Designing a nanobody against a bacterial DUF86 protein

A histidine near the target's C-terminus offers a binder both a flat ring to rest against and nitrogens for hydrogen bonding. It belongs to a largely helical site on a bacterial DUF86 domain-containing protein. All structures and outcomes here are computational estimates, and none has been measured.

Target sequence: MNARRLRQLDYVGHMIDAIRLVHGYVEGTSREEFFADRKTQQAVILNILVLGEAATQLGNAYPEWAEQHSEVPWRSMRGMRNRLAHGYFEINLEVVWDTIKMSLPELEEKLAKVLHETPYREDL

Starting nanobody: QVQLQESGGGLVQPGGSLRLSCAASGFSFGSLLMSWVRQAPGEGREWVSSITWSNGRTFYAKSVKGRFTIARDNVKNTLYLLMDSLKSDDTAVYYCAKVYLESSRVRVSWGQGTQVTVSS

Backbone model:
């Protein structure tokens, strides 16, 4: 009946995809250019919200699996979603920029590793 | 329908080098990354290295870091694995894999593998 329920790795894939989009949007963009570009700001923020929502859904659907992969900061990702969702008019663009430059690259590496360290036996 | 074909395996002495190639063809949505995965006799598959689709970030298993280099040539649509300082423990069948999203699901396409044998 509900054949389309996402598995743990499907959520991880969506997280990596959201990070990929953010990197593409700011490629070649300076901090000053980002602060002046409302369209790009909104596109980035949307994908950070997607990232947080995917982490929330994964944690709700597969709590034990998420605990087994504690190298990924699932709780921090959920908190980022809540901060952005509640504070649109108070979104600190400097925090967003720092997230893009300092947090997302590390997160992408951890997610990529989790994706490949989890057995793909049903996919082989 | 992504199709992958590896080449470049062979027999090499310890300390030697090899370059593996993986020619990719076909279409996929939502490309996430490409990887090398190896399987030694009697063992499960072991992740070796990945390169992200988005910006070419590279990641390596601890056992190969500093010795192996993954690279992607987007013009030739080819993934490479440069293997230096080979050890007997690197003996395995090496598979190329492409990981992508399709209909909100993670899919993996695999090549047929290429044998690497490191022996004196």
């Amino acid at each position: 009946m509900n054949a389309r329920r996402l598995r743990q790795l499907d959520y991880v894939g969506h997280m990596i995809d959201a990070i990929r989009l953010v990197h593409g949007y700011v490629e070649g963009t300076s901090r000053e250019e980002f602060f002046a570009d409302r369209k790009t700001q909104q596109a980035v923020i949307l994908n950070i919200l997607v990232l947080g929502e995917a982490a929330t859904q994964l944690g709700n659907a597969y709590p034990e699996w998420a605990e087994q992969h504690s190298e990924v900061p699932w709780r921090s990702m959920r908190g980022m979603r809540n901060r952005l969702a509640h504070g649109y008019f108070e979104i600190n663009l400097e925090v967003v920029w720092d997230t893009i430059k300092m947090s997302l690259p590390e997160l992408e590496e951890k997610l990529a590793k989790v994706l490949h360290e989890t057995p793909y036996r049903e996919d082989l | 329908q992504v199709q992958l074909q590896e080449s470049g395996g062979g027999l090499v002495q310890p300390g030697g080098s090899l370059r593996l190639s993986c020619a990719a063809s076909g279409f996929s949505f939502g490309s996430l990354l490409m990887s090398w995965v190896r399987q030694a006799p009697g063992e499960g598959r072991e992740w070796v290295s990945s390169i992200t689709w988005s910006n070419g970030r590279t990641f390596y298993a601890k056992s190969v870091k500093g010795r192996f280099t993954i690279a992607r040539d987007n013009v030739k649509n080819t993934l490479y694995l440069l293997m230096d300082s080979l050890k007997s423990d690197d003996t395995a069948v090496y598979y190329c894999a492409k990981v992508y999203l399709e209909s909100s699901r993670v899919r993996v396409s695999w090549g047929q593998g290429t044998q690497v044998t490191v022996s004196s």

Numbering runs sequentially along each chain and follows no antibody scheme. At the start, that histidine, target His116, meets the binder's framework Trp47 and Leu33 of CDR1, the first of its three binding loops. CDR2 lies over target Arg20 and Glu109, while CDR3 reaches Asp10, His14 and Asp17. Each variant is built on and compared with the current lead, the best design so far.

1. Problem: What happens with Phe59Lys in the binder's CDR2? Solution: The variant ranks far lower and is dropped. Phe59 rests against target Glu109 and Ala112. Lysine might seem a good partner for the glutamate, but no reliable pose emerges, so its contacts are unknown. The broad ring may matter more here than a complementary charge.

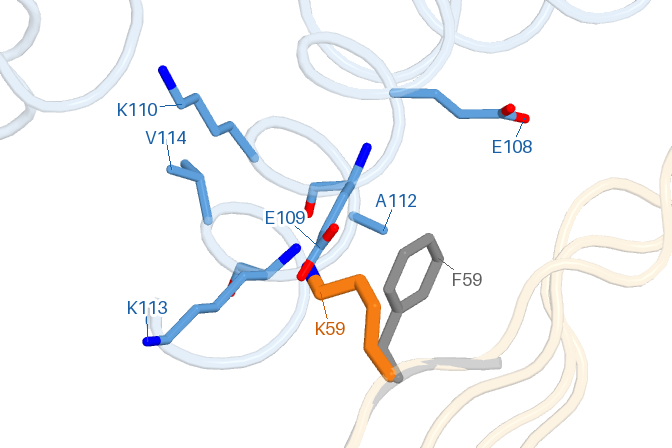
Phe59Lys is overlaid on the earlier pose, with the old side chain gray, the new one orange, and target residues including Glu109 and Ala112 blue. Here and below, any dashes link polar atoms that lie close in one sampled model; the text follows the consensus of the predictions, so the two can differ.

2. Problem: How does Val106Arg in CDR3 fare? Solution: It is a large predicted loss, and valine stays. The backbone of Val106 hydrogen-bonds to target Asp10, whereas the variant cannot be placed with confidence. A long, charged side chain may not fit where the loop runs so close to the helix.

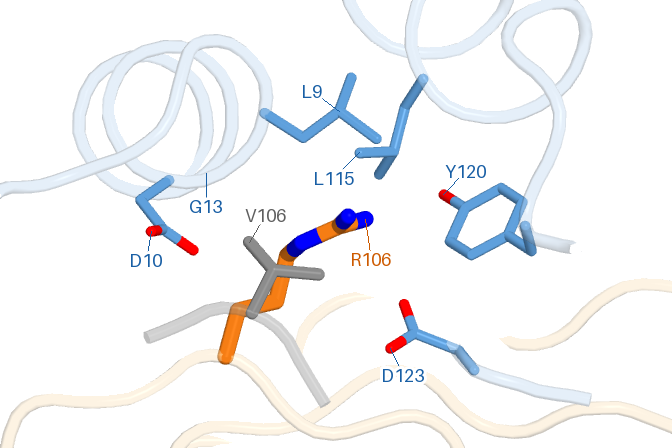
Val106Arg is laid onto the earlier pose near target Leu9, Asp10 and Gly13.

3. Problem: What comes of Leu33Gln + Arg57Leu, in CDR1 and CDR2? Solution: The pair is predicted to destabilize the complex greatly and is discarded. Binder Leu33 sits against target Leu115 and His116, while Arg57 only grazes Pro105 and Glu109. The variant has no dependable pose. Making a nonpolar contact polar is a plausible cost, but either swap could be responsible.

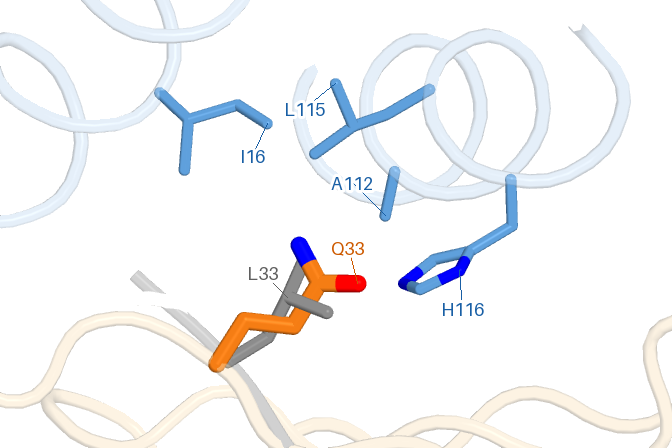
Leu33Gln is superimposed on the earlier pose beside target Ile16, Ala112, Leu115 and His116.

4. Problem: Where does Phe59Ser in CDR2 rank? Solution: It ranks lower, so the starting design remains the current lead. Serine keeps no consistent contact in place of the ring's packing against target Glu109 and Ala112, probably because it is too short. Binder Val99 gains contact with target Leu115, apparently without making up the difference.

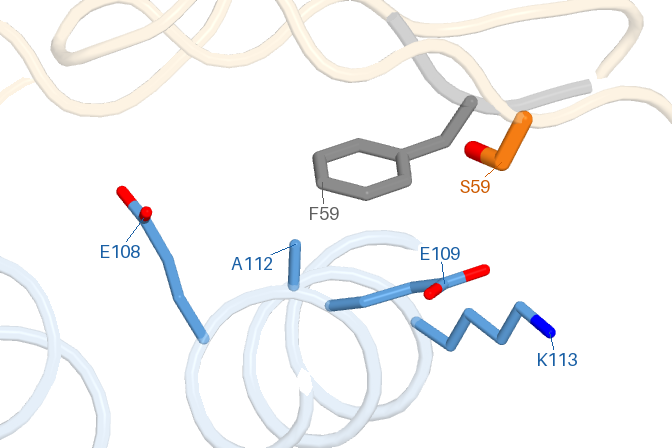
Phe59Ser appears with target Glu108, Glu109, Ala112 and Lys113.

5. Problem: What does Leu101Lys do in CDR3? Solution: It brings a predicted gain and becomes the current lead. Leucine lies against target Gly13, His14 and Asp17. Lysine keeps the latter two contacts and adds a salt bridge to Asp17, suggesting that its carbon chain still packs while its charged tip satisfies the acid. The pose also shifts, which may contribute: binder Leu33 meets target Ile16, binder Ser35 and Val37 meet His116, and binder Phe59 leaves Ala112.

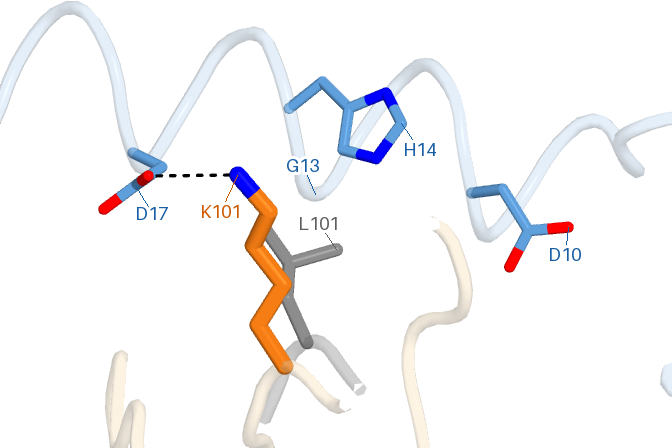
Leu101Lys is shown with target Asp10, Gly13, His14 and Asp17.

6. Problem: How does the complex respond to Asn55Leu in CDR2? Solution: The swap is predicted to stabilize it and is carried forward. Asparagine only brushes target His23, whereas leucine settles against both His23 and Glu27. Even polar residues offer ring faces and carbon stems, and leucine probably makes use of these.

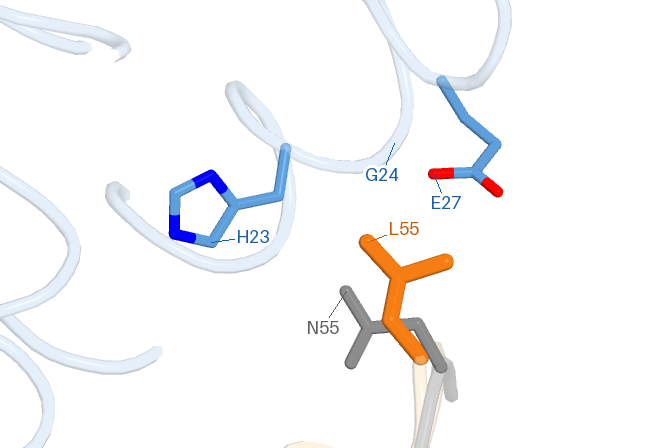
Asn55Leu is drawn beside target His23, Gly24 and Glu27.

7. Problem: What follows from Val99Thr in CDR3? Solution: A large predicted loss follows, and valine is retained. Both residues touch target Leu115, and threonine adds a hydrogen bond to His116. Binder Trp47 also gains packing and a backbone hydrogen bond with target Glu117. However, binder Ser54, Val106 and Val108 lose contacts with target Arg20, Arg7 and Leu9, respectively. These scattered losses may outweigh the new bonds.

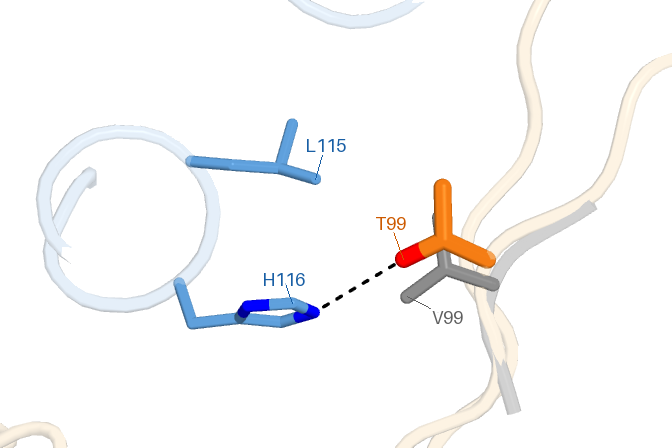
Val99Thr is seen with target Leu115 and His116.

8. Problem: How does Ser50Met + Ser104Ile, in CDR2 and CDR3, compare with the current lead? Solution: It ranks far lower, and neither swap is kept. Binder Ser50 skims target Ala112 and His116, while methionine presses against Ala112. Position 104 keeps its backbone hydrogen bond to target His14. Elsewhere, binder Trp47 gains contact with target Glu117, and binder Val106 loses its backbone bond to Arg7. These modest changes do not readily explain so large a drop.

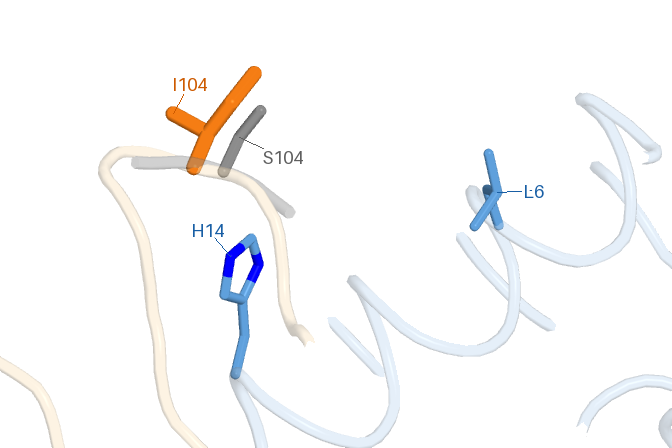
Ser104Ile is pictured with target Leu6 and His14.

9. Problem: What is the effect of Gly30Thr + Ser54Asp, in CDR1 and CDR2? Solution: The variant ranks higher, and both swaps enter the current lead. Binder Ser54 already lies against target Arg20, and aspartate adds a salt bridge to that contact. Thr30 lightly touches target Asp17 and Arg20, where glycine has no lasting contact. The charge pair is an appealing explanation, but neither swap is tested alone.

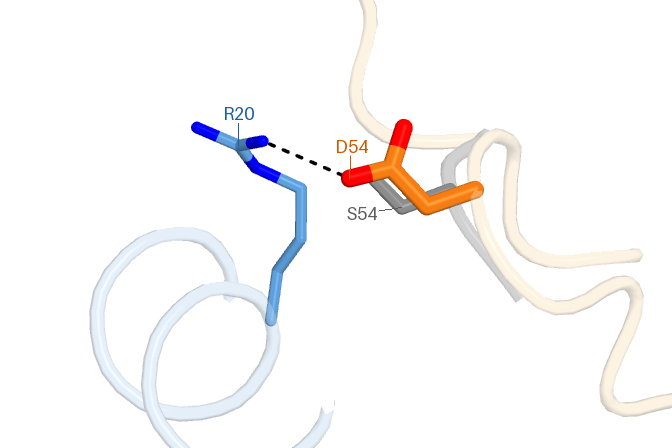
Ser54Asp is shown beside target Arg20.

10. Problem: What results from Leu55Asn + Ser104Gly, in CDR2 and CDR3? Solution: The result is a predicted loss, so the current lead stands. Leucine's packing against target His23 and Glu27 dwindles to a faint touch on Glu27, while glycine preserves the backbone bond to His14. Binder Trp47 gains contacts with target Glu117, but binder Leu33 leaves Ala112, and binder Val106 and Val108 leave Leu9. Undoing the swap of variant 6 probably costs something, though glycine's flexibility may also contribute.

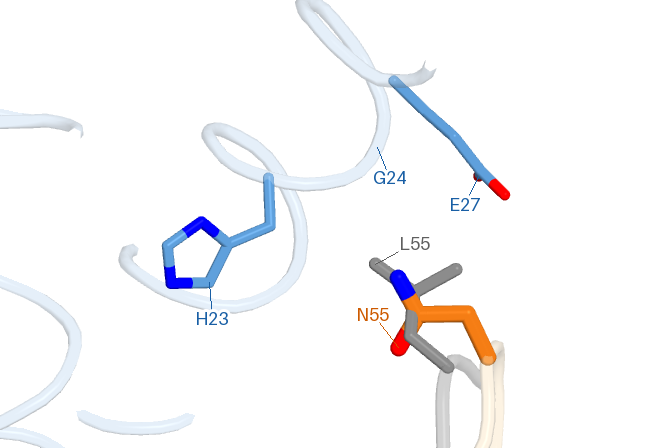
Leu55Asn appears alongside target His23, Gly24 and Glu27.

11. Problem: How does Leu32Asn in CDR1 turn out? Solution: It is predicted to destabilize the complex severely and is set aside. Binder Leu32 covers target Gly13 and Asp17, and the variant yields no trustworthy pose. Glycine leaves a shallow hollow on a helix, which leucine may fill better than a polar amide can.

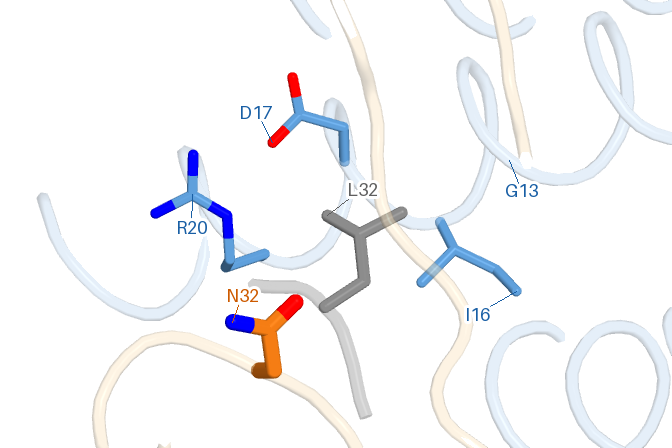
Leu32Asn is overlaid on the earlier pose with target Gly13, Ile16, Asp17 and Arg20.

12. Problem: What does Ser50Met in CDR2 do on its own? Solution: It ranks far lower, and serine stays. Serine sits just within reach of target Ala112 and His116, and this time the methionine variant has no reliable placement. The swap alone is enough for a large predicted loss in this lead, perhaps through crowding. It may therefore have harmed variant 8, although that does not clear Ser104Ile.

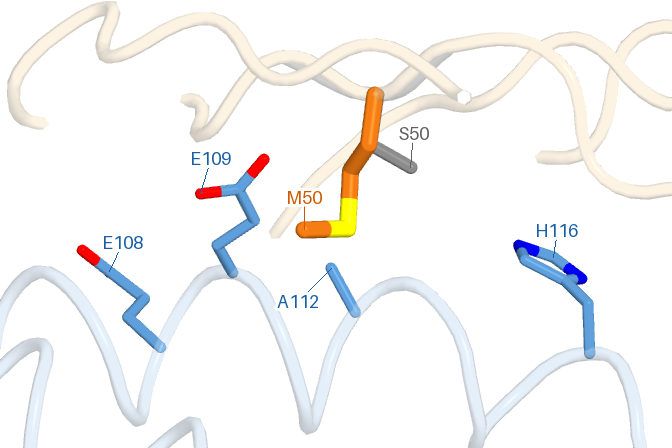
Ser50Met is laid onto the earlier pose near target Glu109, Ala112 and His116.

13. Problem: What about Ser50Arg at the same position? Solution: This too is a large predicted loss and is not kept. No dependable pose shows what replaces serine's light contact with target Ala112 and His116. Since a nonpolar and a charged long side chain both fare poorly, limited room is a reasonable inference.

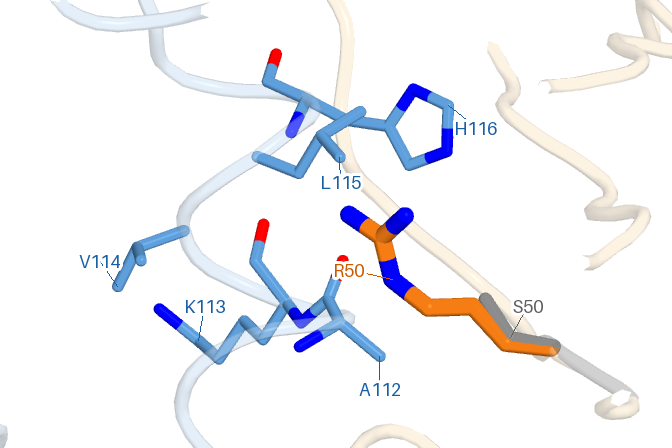
Ser50Arg is superimposed on the earlier pose by target Ala112, Lys113 and His116.

14. Problem: Where does Phe59Thr in CDR2 place the design? Solution: It ranks far lower, leaving phenylalanine in place. In the current lead the ring lies along target Glu108 and Glu109, while the variant's pose is too uncertain to read. Lysine, serine and threonine all fall short here, which suggests that this surface favors a large, flat, nonpolar partner.

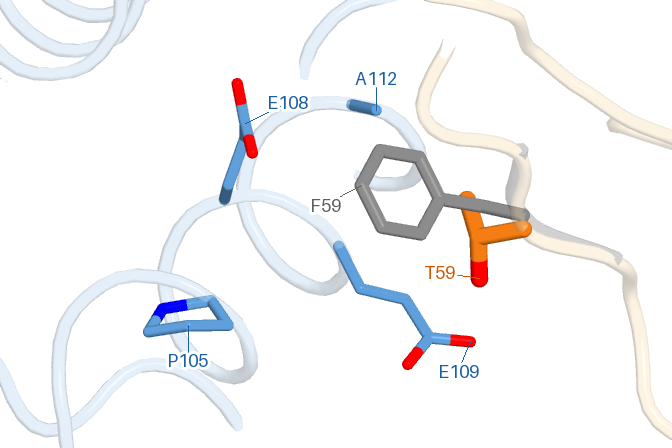
Phe59Thr is set on the earlier pose with target Pro105, Glu108, Glu109 and Ala112.

15. Problem: What happens with Leu32Ile in CDR1? Solution: The swap is predicted to destabilize the complex greatly, and leucine remains. Leucine rests on target Gly13 and Asp17, but the variant cannot be positioned reliably. Isoleucine is equally large and similarly nonpolar, yet branches closer to the backbone. Together with Leu32Asn, this suggests that the position depends on shape.

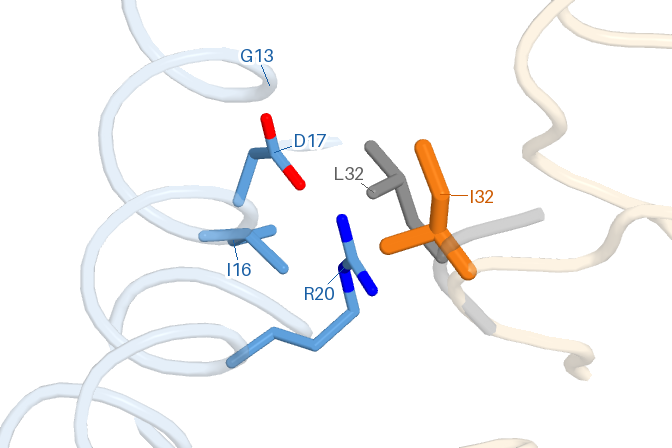
Leu32Ile is overlaid on the earlier pose beside target Gly13, Ile16, Asp17 and Arg20.

The best design overall carries Gly30Thr + Ser54Asp + Asn55Leu + Leu101Lys. It ranks far higher than the start, and its interface is predicted with confidence.

Final nanobody: QVQLQESGGGLVQPGGSLRLSCAASGFSFTSLLMSWVRQAPGEGREWVSSITWDLGRTFYAKSVKGRFTIARDNVKNTLYLLMDSLKSDDTAVYYCAKVYKESSRVRVSWGQGTQVTVSS

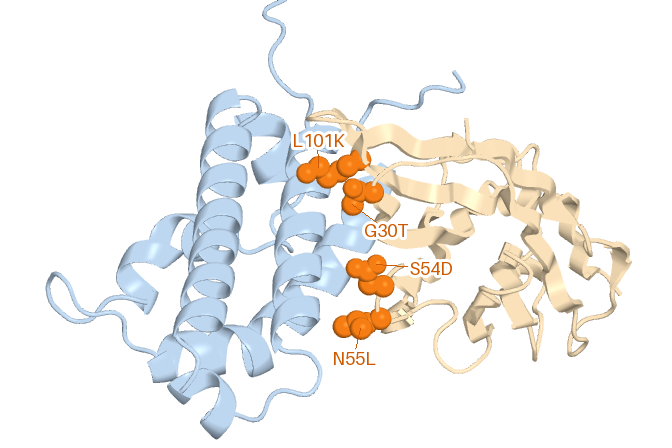
The whole final complex shows the target in pale blue and the binder in pale orange, with side chains that differ from the start as orange spheres.

What does this target want from a binder? The predictions favor well-placed opposite charges: binder Lys101 at target Asp17 and, less certainly, Asp54 at Arg20, a swap tested only alongside Thr30. In the final model, binder Arg105 and Arg57 also form salt bridges with target Asp10 and Glu108, respectively.

They also favor nonpolar side chains of suitable shape: binder Leu32 over target Gly13, Leu55 against His23 and Glu27, Phe59 along Glu108 and Glu109, Val99 on Leu115, and probably Leu33 at Ile16 and Ala112. Binder Ser35, Val37 and Trp47 surround target His116, while binder Ser104 and Val106 hold CDR3 to the target through backbone hydrogen bonds.

On the binder, the predictions argue against long side chains at position 50, arginine at 106, and polar replacements for the ring at 59. Even swaps that preserve size, Leu32Ile and Val99Thr, bring large predicted losses, so both the shape and the nonpolar character of those side chains are worth keeping.